Client: Which surface does this antibody Fv cover on its target, a cation transporter dimerization domain-containing protein from Bacillaceae?

The target sequence: YKDIIFANEGVKGLKDIRRRNYGNNEVIDVVILVDANLEITEAHDVASVVEKKMVEEQGVYEVHVHVEPKEA

The starting Fv: VH: QVQLVQSGAEVKKPGSSVKVSCKASGGISNLYRISWVRQAPGQGLEWMGGIVLSEDYANYAQKFQGRVTITADESSAYMELSSLRSEDTAVYYCATGYGDKPLSGFAYWGQGTLVTVSS VL: DIQMTQSPSTLSASVGDRVTITCRASQNILYYLAWYQQKPGKAPNLLIYKASNLQTGVPSRFSGSGSGTEFTLTISSLQPDDLATYYCQQLVWLSTFGQGTKVEVK

The predicted pose of the binder on its target:
């Protein structure tokens, strides 16, 4: 997972990864750290790219990427 | 604001390894990523990989996966390229961006390190 | 991998000409594109970030535009000092550079 998450230049850190199974389906929740000065739309763009790439590259059912500011 | 100073030029034989250093003025604690970019004579820029400093985690371009290792300590980043071939003759740059302007490209570059691979 | 393709590969223009360089991405990179100028024997200099923002210290004759997959760098009035090779770079996924555009001044 880290290779995919850190492949986006806007990701400053990884706070948490959790995985849950619902029958045959795997759902992954990721908390990434971004710069505190990102605009809301930029933070959303980073999360969306990471989410899309994780689904495409890992073949999991669903990925939810949550964004928090990285402390300076 | 940030100065990146690289180690000196090297001449290497095929099959050997090279390790290039990149020292950041004031240390690397306020930097976010250090990337390595090379340029063969007369050719374009080629991103090799980078390290996310707070995570101590490196990503590599697929072309270099398995031959390149990027590491860092408190003051410097390092790039080691193994199994050298003549095609690896290039200038190797380290580069970084602004920590407070994410996704804004590489504003700071080292002076470059010429690595020549010849028998 | 996201391929970045620049055109033209080489151009020649006269002082005062308007010069346009294009960069095309193989995938949507939104607006996360940078432009660099590189003179022979020197490290690249950042000109434009996030497609259209002028880096501090860069002359106002440089401008950038575009989003998605198509981007342009424009020099409104070419100067002798603009003799260089120009590169675009995407920053969304395992960063990649365009192959470069060499600008020659007549």
């Amino acid at each position: 997972y880290k290779d995919i998450i850190f492949a986006n230049e806007g990701v400053k850190g990884l706070k948490d990864i959790r995985r849950r199974n619902y029958g045959n389906n795997e759902v992954i929740d990721v908390v990434i750290l971004v710069d505190a000065n990102l605009e809301i739309t930029e933070a959303h763009d980073v999360a969306s790219v990471v989410e899309k790439k994780m689904v495409e590259e890992q073949g999991v059912y669903e990925v939810h990427v949550h964004v928090e500011p990285k402390e300076a | 604001q940030v100065q990146l100073v690289q180690s000196g030029a090297e001449v290497k034989k095929p099959g050997s390894s090279v390790k290039v250093s990149c020292k950041a003025s004031g240390g690397i604690s306020n930097l976010y990523r250090i990337s390595w970019v090379r340029q063969a004579p007369g050719q374009g820029l080629e991103w090799m990989g980078g390290i996310v400093l707070s995570e101590d985690y490196a990503n590599y371009a697929q072309k270099f996966q398995g031959r390149v290792t990027i590491t860092a300590d408190e003051s410097s980043a390092y790039m080691e390229l193994s199994s050298l071939r003549s095609e690896d003759t290039a200038v190797y740059y380290c580069a970084t961006g602004y920590g407070d302007k994410p996704l804004s490209g590489f504003a700071y570059w080292g002076q470059g390190t010429l690595v020549t691979v010849s028998s | 991998d996201i391929q970045m393709t620049q055109s033209p590969s080489t151009l020649s223009a006269s002082v005062g000409d308007r010069v346009t360089i294009t960069c095309r991405a193989s995938q949507n990179i939104l607006y996360y594109l940078a432009w660099y100028q590189q003179k022979p024997g020197k490290a690249p200099n950042l000109l434009i970030y996030k497609a259209s923002n002028l880096q501090t210290g860069v002359p106002s004759r440089f401008s950038g535009s575009g989003s998605g997959t198509e981007f342009t760098l424009t020099i409104s009035s070419l100067q002798p000092d603009d003799l260089a090779t120009y590169y675009c770079q995407q920053l969304v996924w395992l960063s990649t550079f365009g192959q470069g555009t060499k600008v020659e001044v007549k």

Consultant: It covers parts of two helices, a short strand and nearby loops. No binder here has been made or assayed, so structures and binding effects are all predictions. H: and L: mark the binder's heavy and light chains, and target residues have no prefix. Numbering is sequential along each chain.

Client: What does H:E55->R/H:Y57->W/L:W93->Y do to predicted binding?

Consultant: Decline. The arginine loses the glutamate's contact with G13, and the tryptophan at H:57 loses a hydrogen bond to the D3 backbone. L:Y93 still lies against I4, A7 and K53. Either loss may matter, but the substitutions cannot be judged separately.

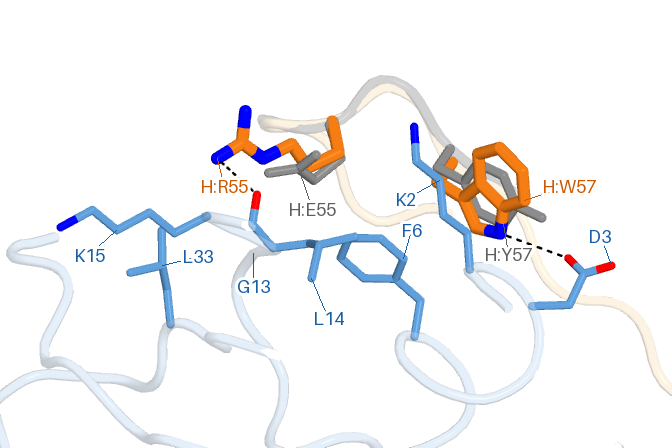
H:Y57->W and H:E55->R near D3, F6 and G13, with old side chains gray, new ones orange and target residues blue. In every panel, a dashed line is a polar contact in that particular model; some don't hold up in repeat predictions, and the text doesn't count them.

Client: Can H:L103->D/L:L91->G be regarded as beneficial?

Consultant: No, it is predicted to be highly detrimental. Both leucines rest against E9, and H:L103 also meets G10. The mutant cannot be placed reliably, but aspartate may repel E9, while glycine could leave a cavity.

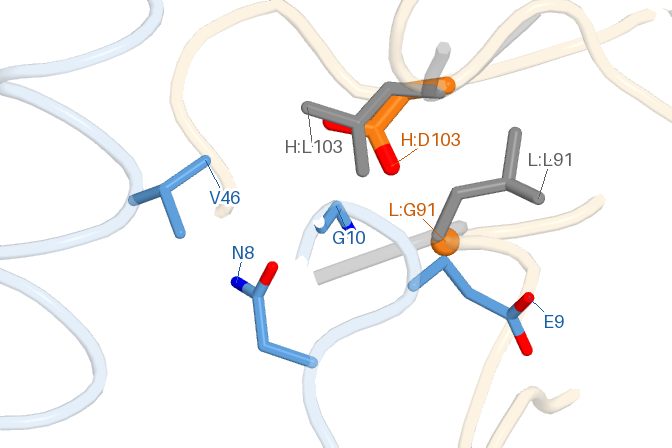
H:L103->D/L:L91->G laid onto the earlier pose, beside N8, E9, G10 and V46.

Client: Does H:R33->F/L:L91->F reduce affinity?

Consultant: Yes, predicted affinity decreases. H:R33 forms a salt bridge with E9 and hydrogen bonds to the backbone of F6, N8 and V11. Both phenylalanines touch E9, but neither can replace those polar bonds, a plausible cost. H:L103 also slips away from E9 and G10.

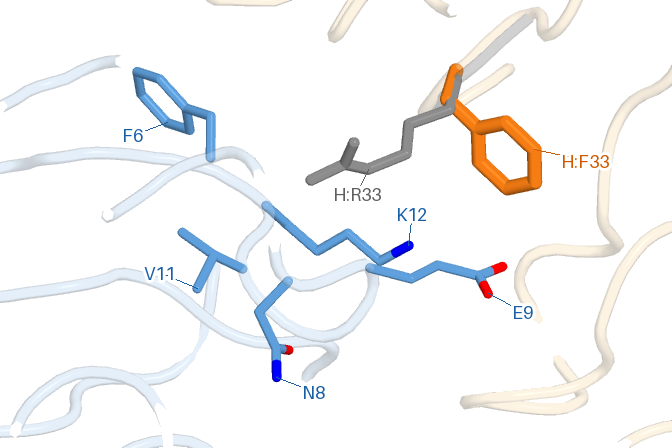
H:R33->F beside F6, N8, E9 and V11.

Client: Does H:Y57->F/L:L91->G do anything to binding at all?

Consultant: Yes, it greatly weakens modelled binding. No dependable pose emerges. Phenylalanine lacks the hydroxyl that tyrosine can offer D3, and glycine removes the side chain touching E9. Both mutants with L:L91->G fare badly, which casts suspicion on it without isolating it.

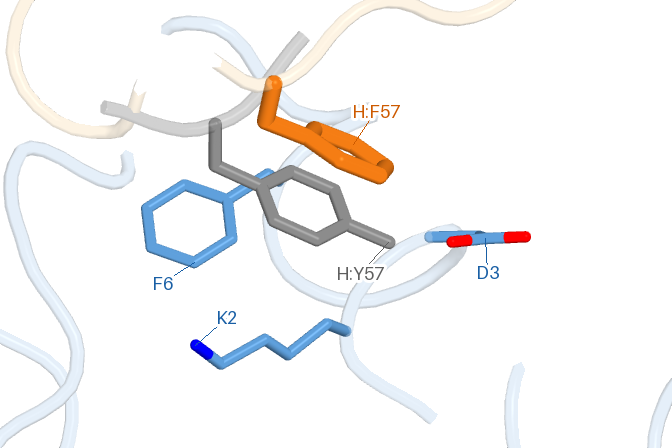
H:Y57->F beside K2, D3 and F6.

Client: Hypothetically, would H:E55->Q/L:S95->Y make the binder worse or better?

Consultant: Far worse, by prediction. H:E55 contacts F6, G13 and the L14 backbone, while L:S95 only grazes E9. A bulky tyrosine might crowd that spot, though the mutant's placement is too uncertain to tell.

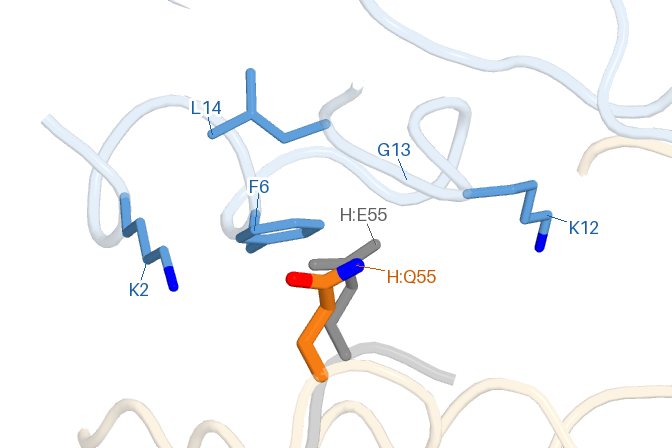
H:E55->Q near F6, G13 and L14.

Client: Characterise the binding outcome of H:Y57->L.

Consultant: Impaired binding is predicted. Leucine still reaches K2 and F6 but gives up the tyrosine's packing and hydrogen bonds with D3, and H:N59 loses touch with F6. A flat ring probably covers this helix better than a shorter, branched side chain.

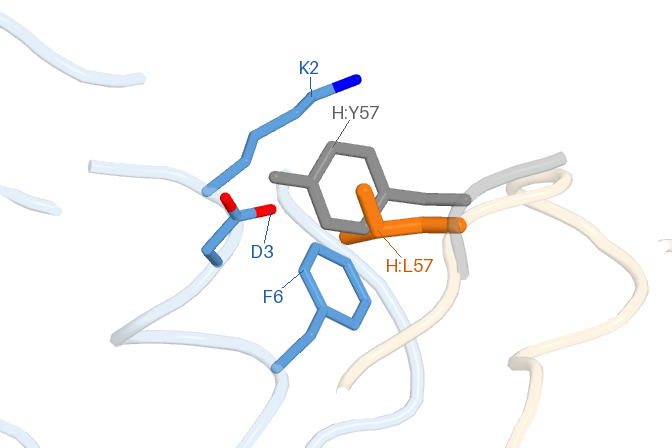
H:Y57->L with K2, D3 and F6.

Client: Give me a verdict on the expected effect of H:S54->W/H:P102->M/H:L103->H.

Consultant: Decline. Originally, the serine bonds to the K12 backbone, the proline sits against D35 and L38, and the leucine covers E9 and G10. Added bulk or a less rigid loop could disturb these, but without a trustworthy pose the cause stays open.

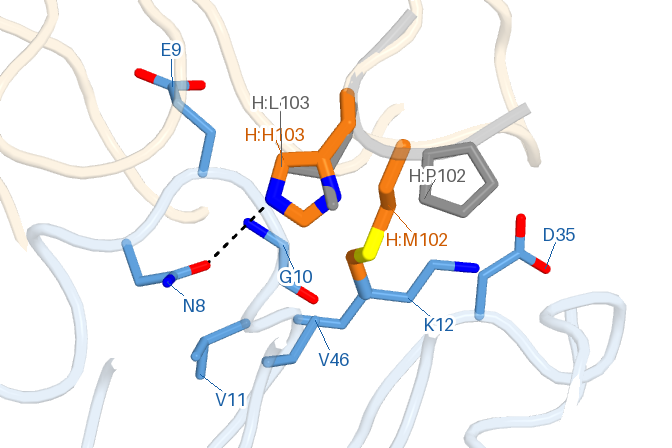
H:P102->M and H:L103->H near E9, G10 and D35.

Client: Is H:R33->E/H:L103->G/L:L91->I beneficial for engaging the target?

Consultant: No, it is computed to be severely detrimental. All three original residues contact E9. The new arrangement is uncertain, but turning its positive partner negative while removing neighbouring packing probably disfavors burying that glutamate. The starting design is still the running best.

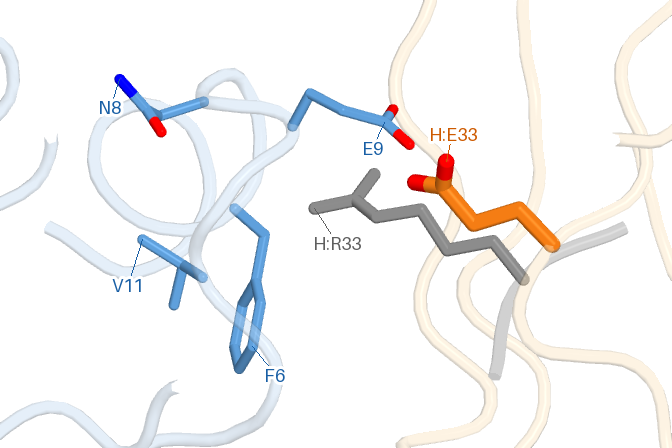
H:R33->E with F6, N8, E9 and V11.

Client: Does H:Y57->F/H:L103->F lower affinity?

Consultant: No, predicted affinity rises, and this becomes the running best. H:F57 keeps the packing against K2, D3 and F6 without the hydrogen bonds, suggesting that the ring matters more than the hydroxyl. H:F103 retains E9 and G10 and also reaches the hydrophobic V46, a possible source of the gain, though neither substitution appears alone. Elsewhere, H:E55 pairs with K70, and H:R33 trades its E9 salt bridge for a bond to that residue's backbone.

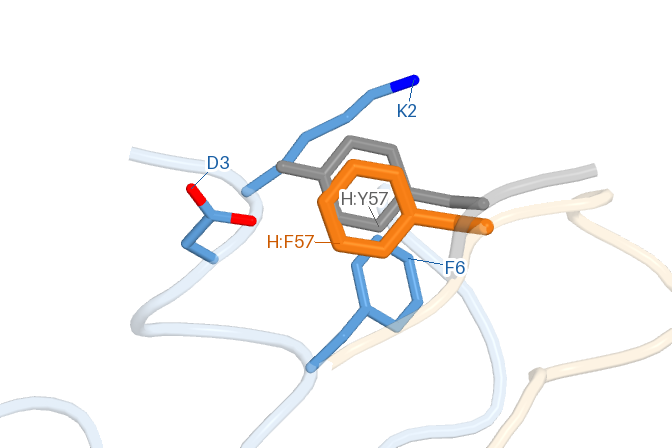
H:Y57->F alongside K2, D3 and F6.

Client: Does H:G97->R/H:Y98->E/L:W93->F affect binding at all?

Consultant: Yes, it strengthens predicted binding, and all three substitutions carry forward. Where glycine has no lasting contact, H:R97 forms salt bridges with E9 and D35 and bonds to the E9 backbone. H:98 has no steady contact before or after, and L:F93 keeps the tryptophan's partners, I4, A7 and K53. H:R33 regains its salt bridge while shedding other contacts. A positive charge between two acids is a likely explanation, but the credit belongs to the set.

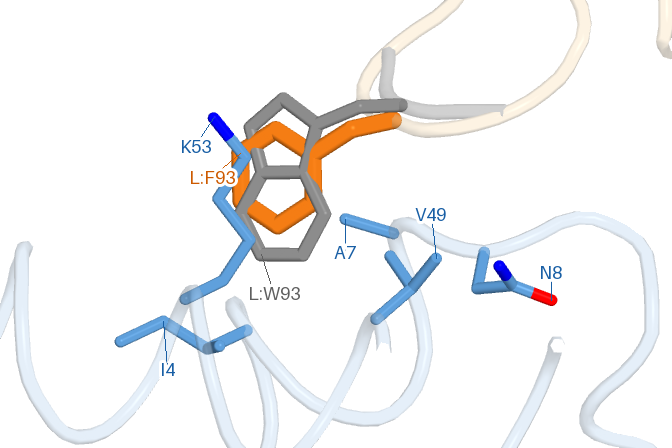
L:W93->F among I4, A7, V49 and K53.

Client: Would H:Y32->N make binding worse or better?

Consultant: Neither, in the predictions, so the tyrosine stays. It bonds to the backbone of N8, E9 and V11, whereas asparagine merely brushes E9 and K12. H:R33 picks up backbone bonds to N8 and V11, which may compensate.

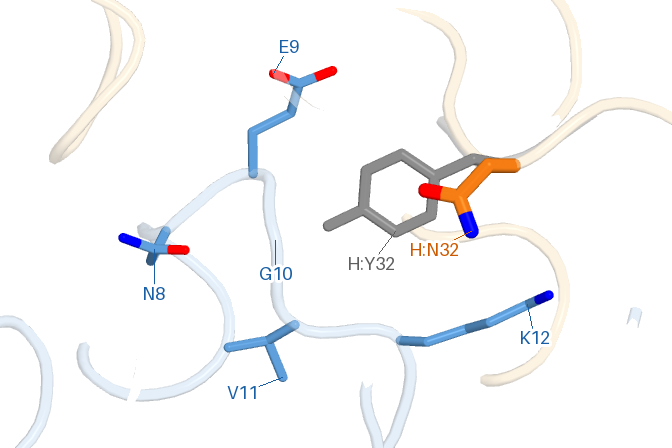
H:Y32->N beside N8, E9, V11 and K12.

Client: How would you characterise H:K101->Q/L:Q55->H/L:L91->S?

Consultant: Essentially unchanged binding is expected, and the running best stands. H:Q101 adds a hydrogen bond to D35, L:55 remains out of steady contact, and L:S91 touches E9 as leucine does. H:R33 gains contacts around N8, E9 and V11 while H:Y32 loses some, perhaps an even exchange.

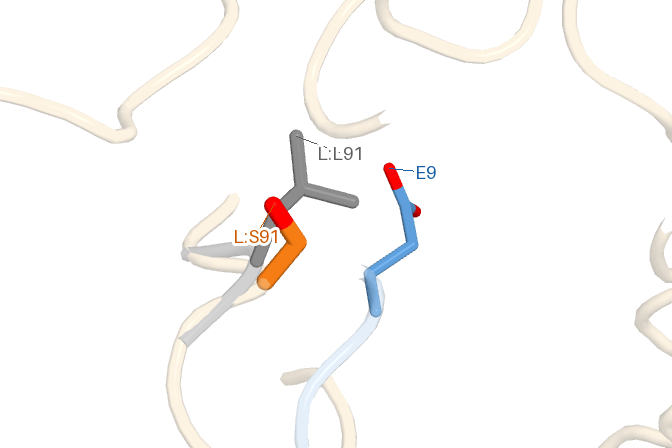
L:L91->S next to E9.

Client: What is the predicted consequence of L:Y31->K?

Consultant: Improvement. The tyrosine only skims T41, E42 and D45, whereas lysine lies against E42 and forms a salt bridge with it. A long, positive side chain appears to suit this acidic patch, where L:K50 already pairs with E42. As the only substitution, it earns the credit and joins the running best.

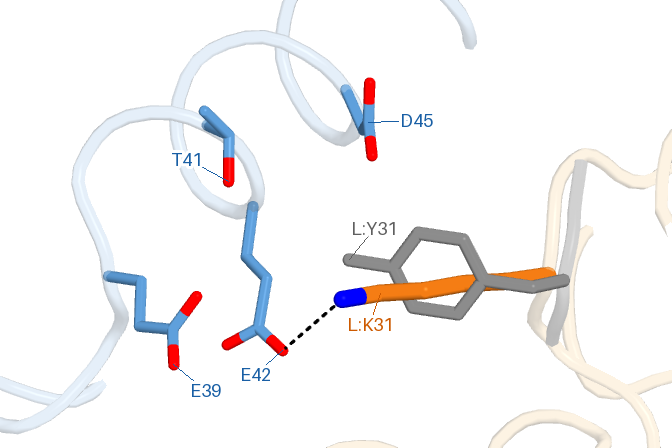
L:Y31->K near T41, E42 and D45.

Client: Can L:L91->S alone be considered beneficial?

Consultant: No, it is predicted to be inconsequential and is not kept. Serine preserves the contact with E9 and adds a hydrogen bond to it, perhaps offsetting the lost hydrophobic bulk. Glycine has no side chain to do either.

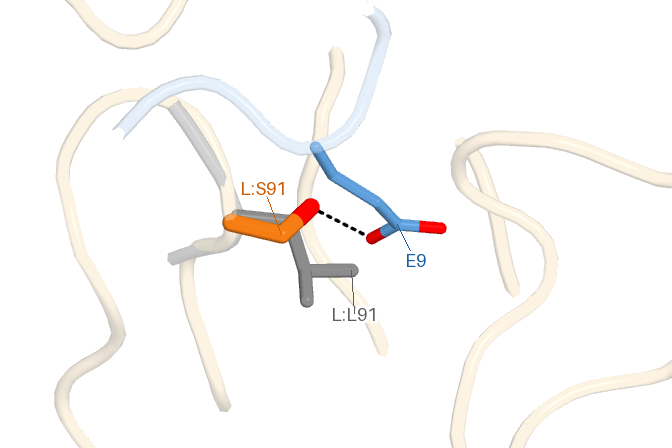
L:L91->S shown with E9.

Client: Does H:N59->M reduce affinity for the target?

Consultant: No, computed affinity seems steady, and the asparagine stays. Methionine keeps the F6 contact but loses the hydrogen bond to the D3 backbone. The salt bridge from H:E55 to K70 also goes, while H:R33 gains backbone bonds, so the shifts may balance.

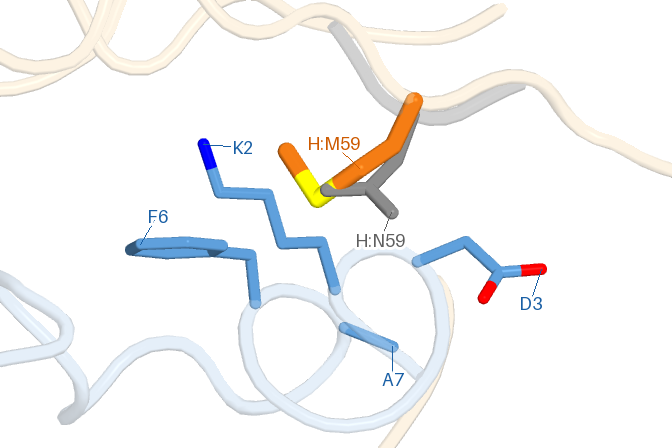
H:N59->M near D3, F6 and A7.

Client: Which design is best overall?

Consultant: The one carrying H:Y57->F/H:G97->R/H:Y98->E/H:L103->F/L:Y31->K/L:W93->F. It is predicted to bind far better than the start, with a confidently modelled interface.

Its sequence: VH: QVQLVQSGAEVKKPGSSVKVSCKASGGISNLYRISWVRQAPGQGLEWMGGIVLSEDFANYAQKFQGRVTITADESSAYMELSSLRSEDTAVYYCATREGDKPFSGFAYWGQGTLVTVSS VL: DIQMTQSPSTLSASVGDRVTITCRASQNILKYLAWYQQKPGKAPNLLIYKASNLQTGVPSRFSGSGSGTEFTLTISSLQPDDLATYYCQQLVFLSTFGQGTKVEVK

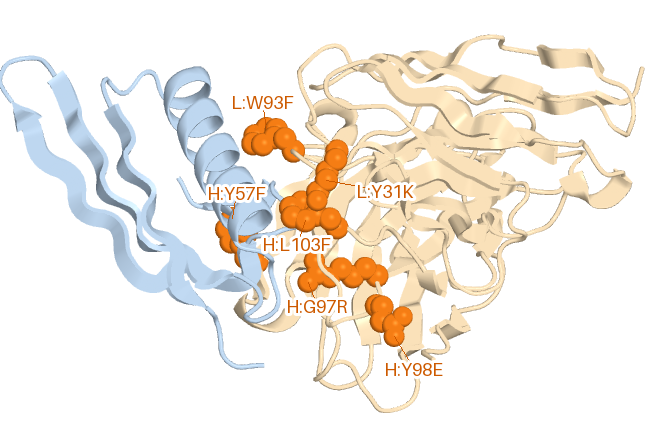
The whole final complex, with the target pale blue, the binder pale orange and side chains that differ from the start as orange spheres.

Client: So what does this target want from a binder?

Consultant: The predictions favor positive side chains facing its acids: arginines at H:33 and H:97 around E9 and D35, and lysines at L:31 and L:50 beside E42. They also favor aromatic rings at H:57 over K2, D3 and F6, at H:103 between G10 and V46, and at L:93 against I4, A7 and K53, although several of these preferences rest on combined substitutions.

There is some latitude, since asparagine at H:32, methionine at H:59 and serine at L:91 are each tolerated. The predictions argue against leucine at H:57, and against combinations that replace H:R33, put glycine at L:91 or tyrosine at L:95, or make H:103 polar or tiny.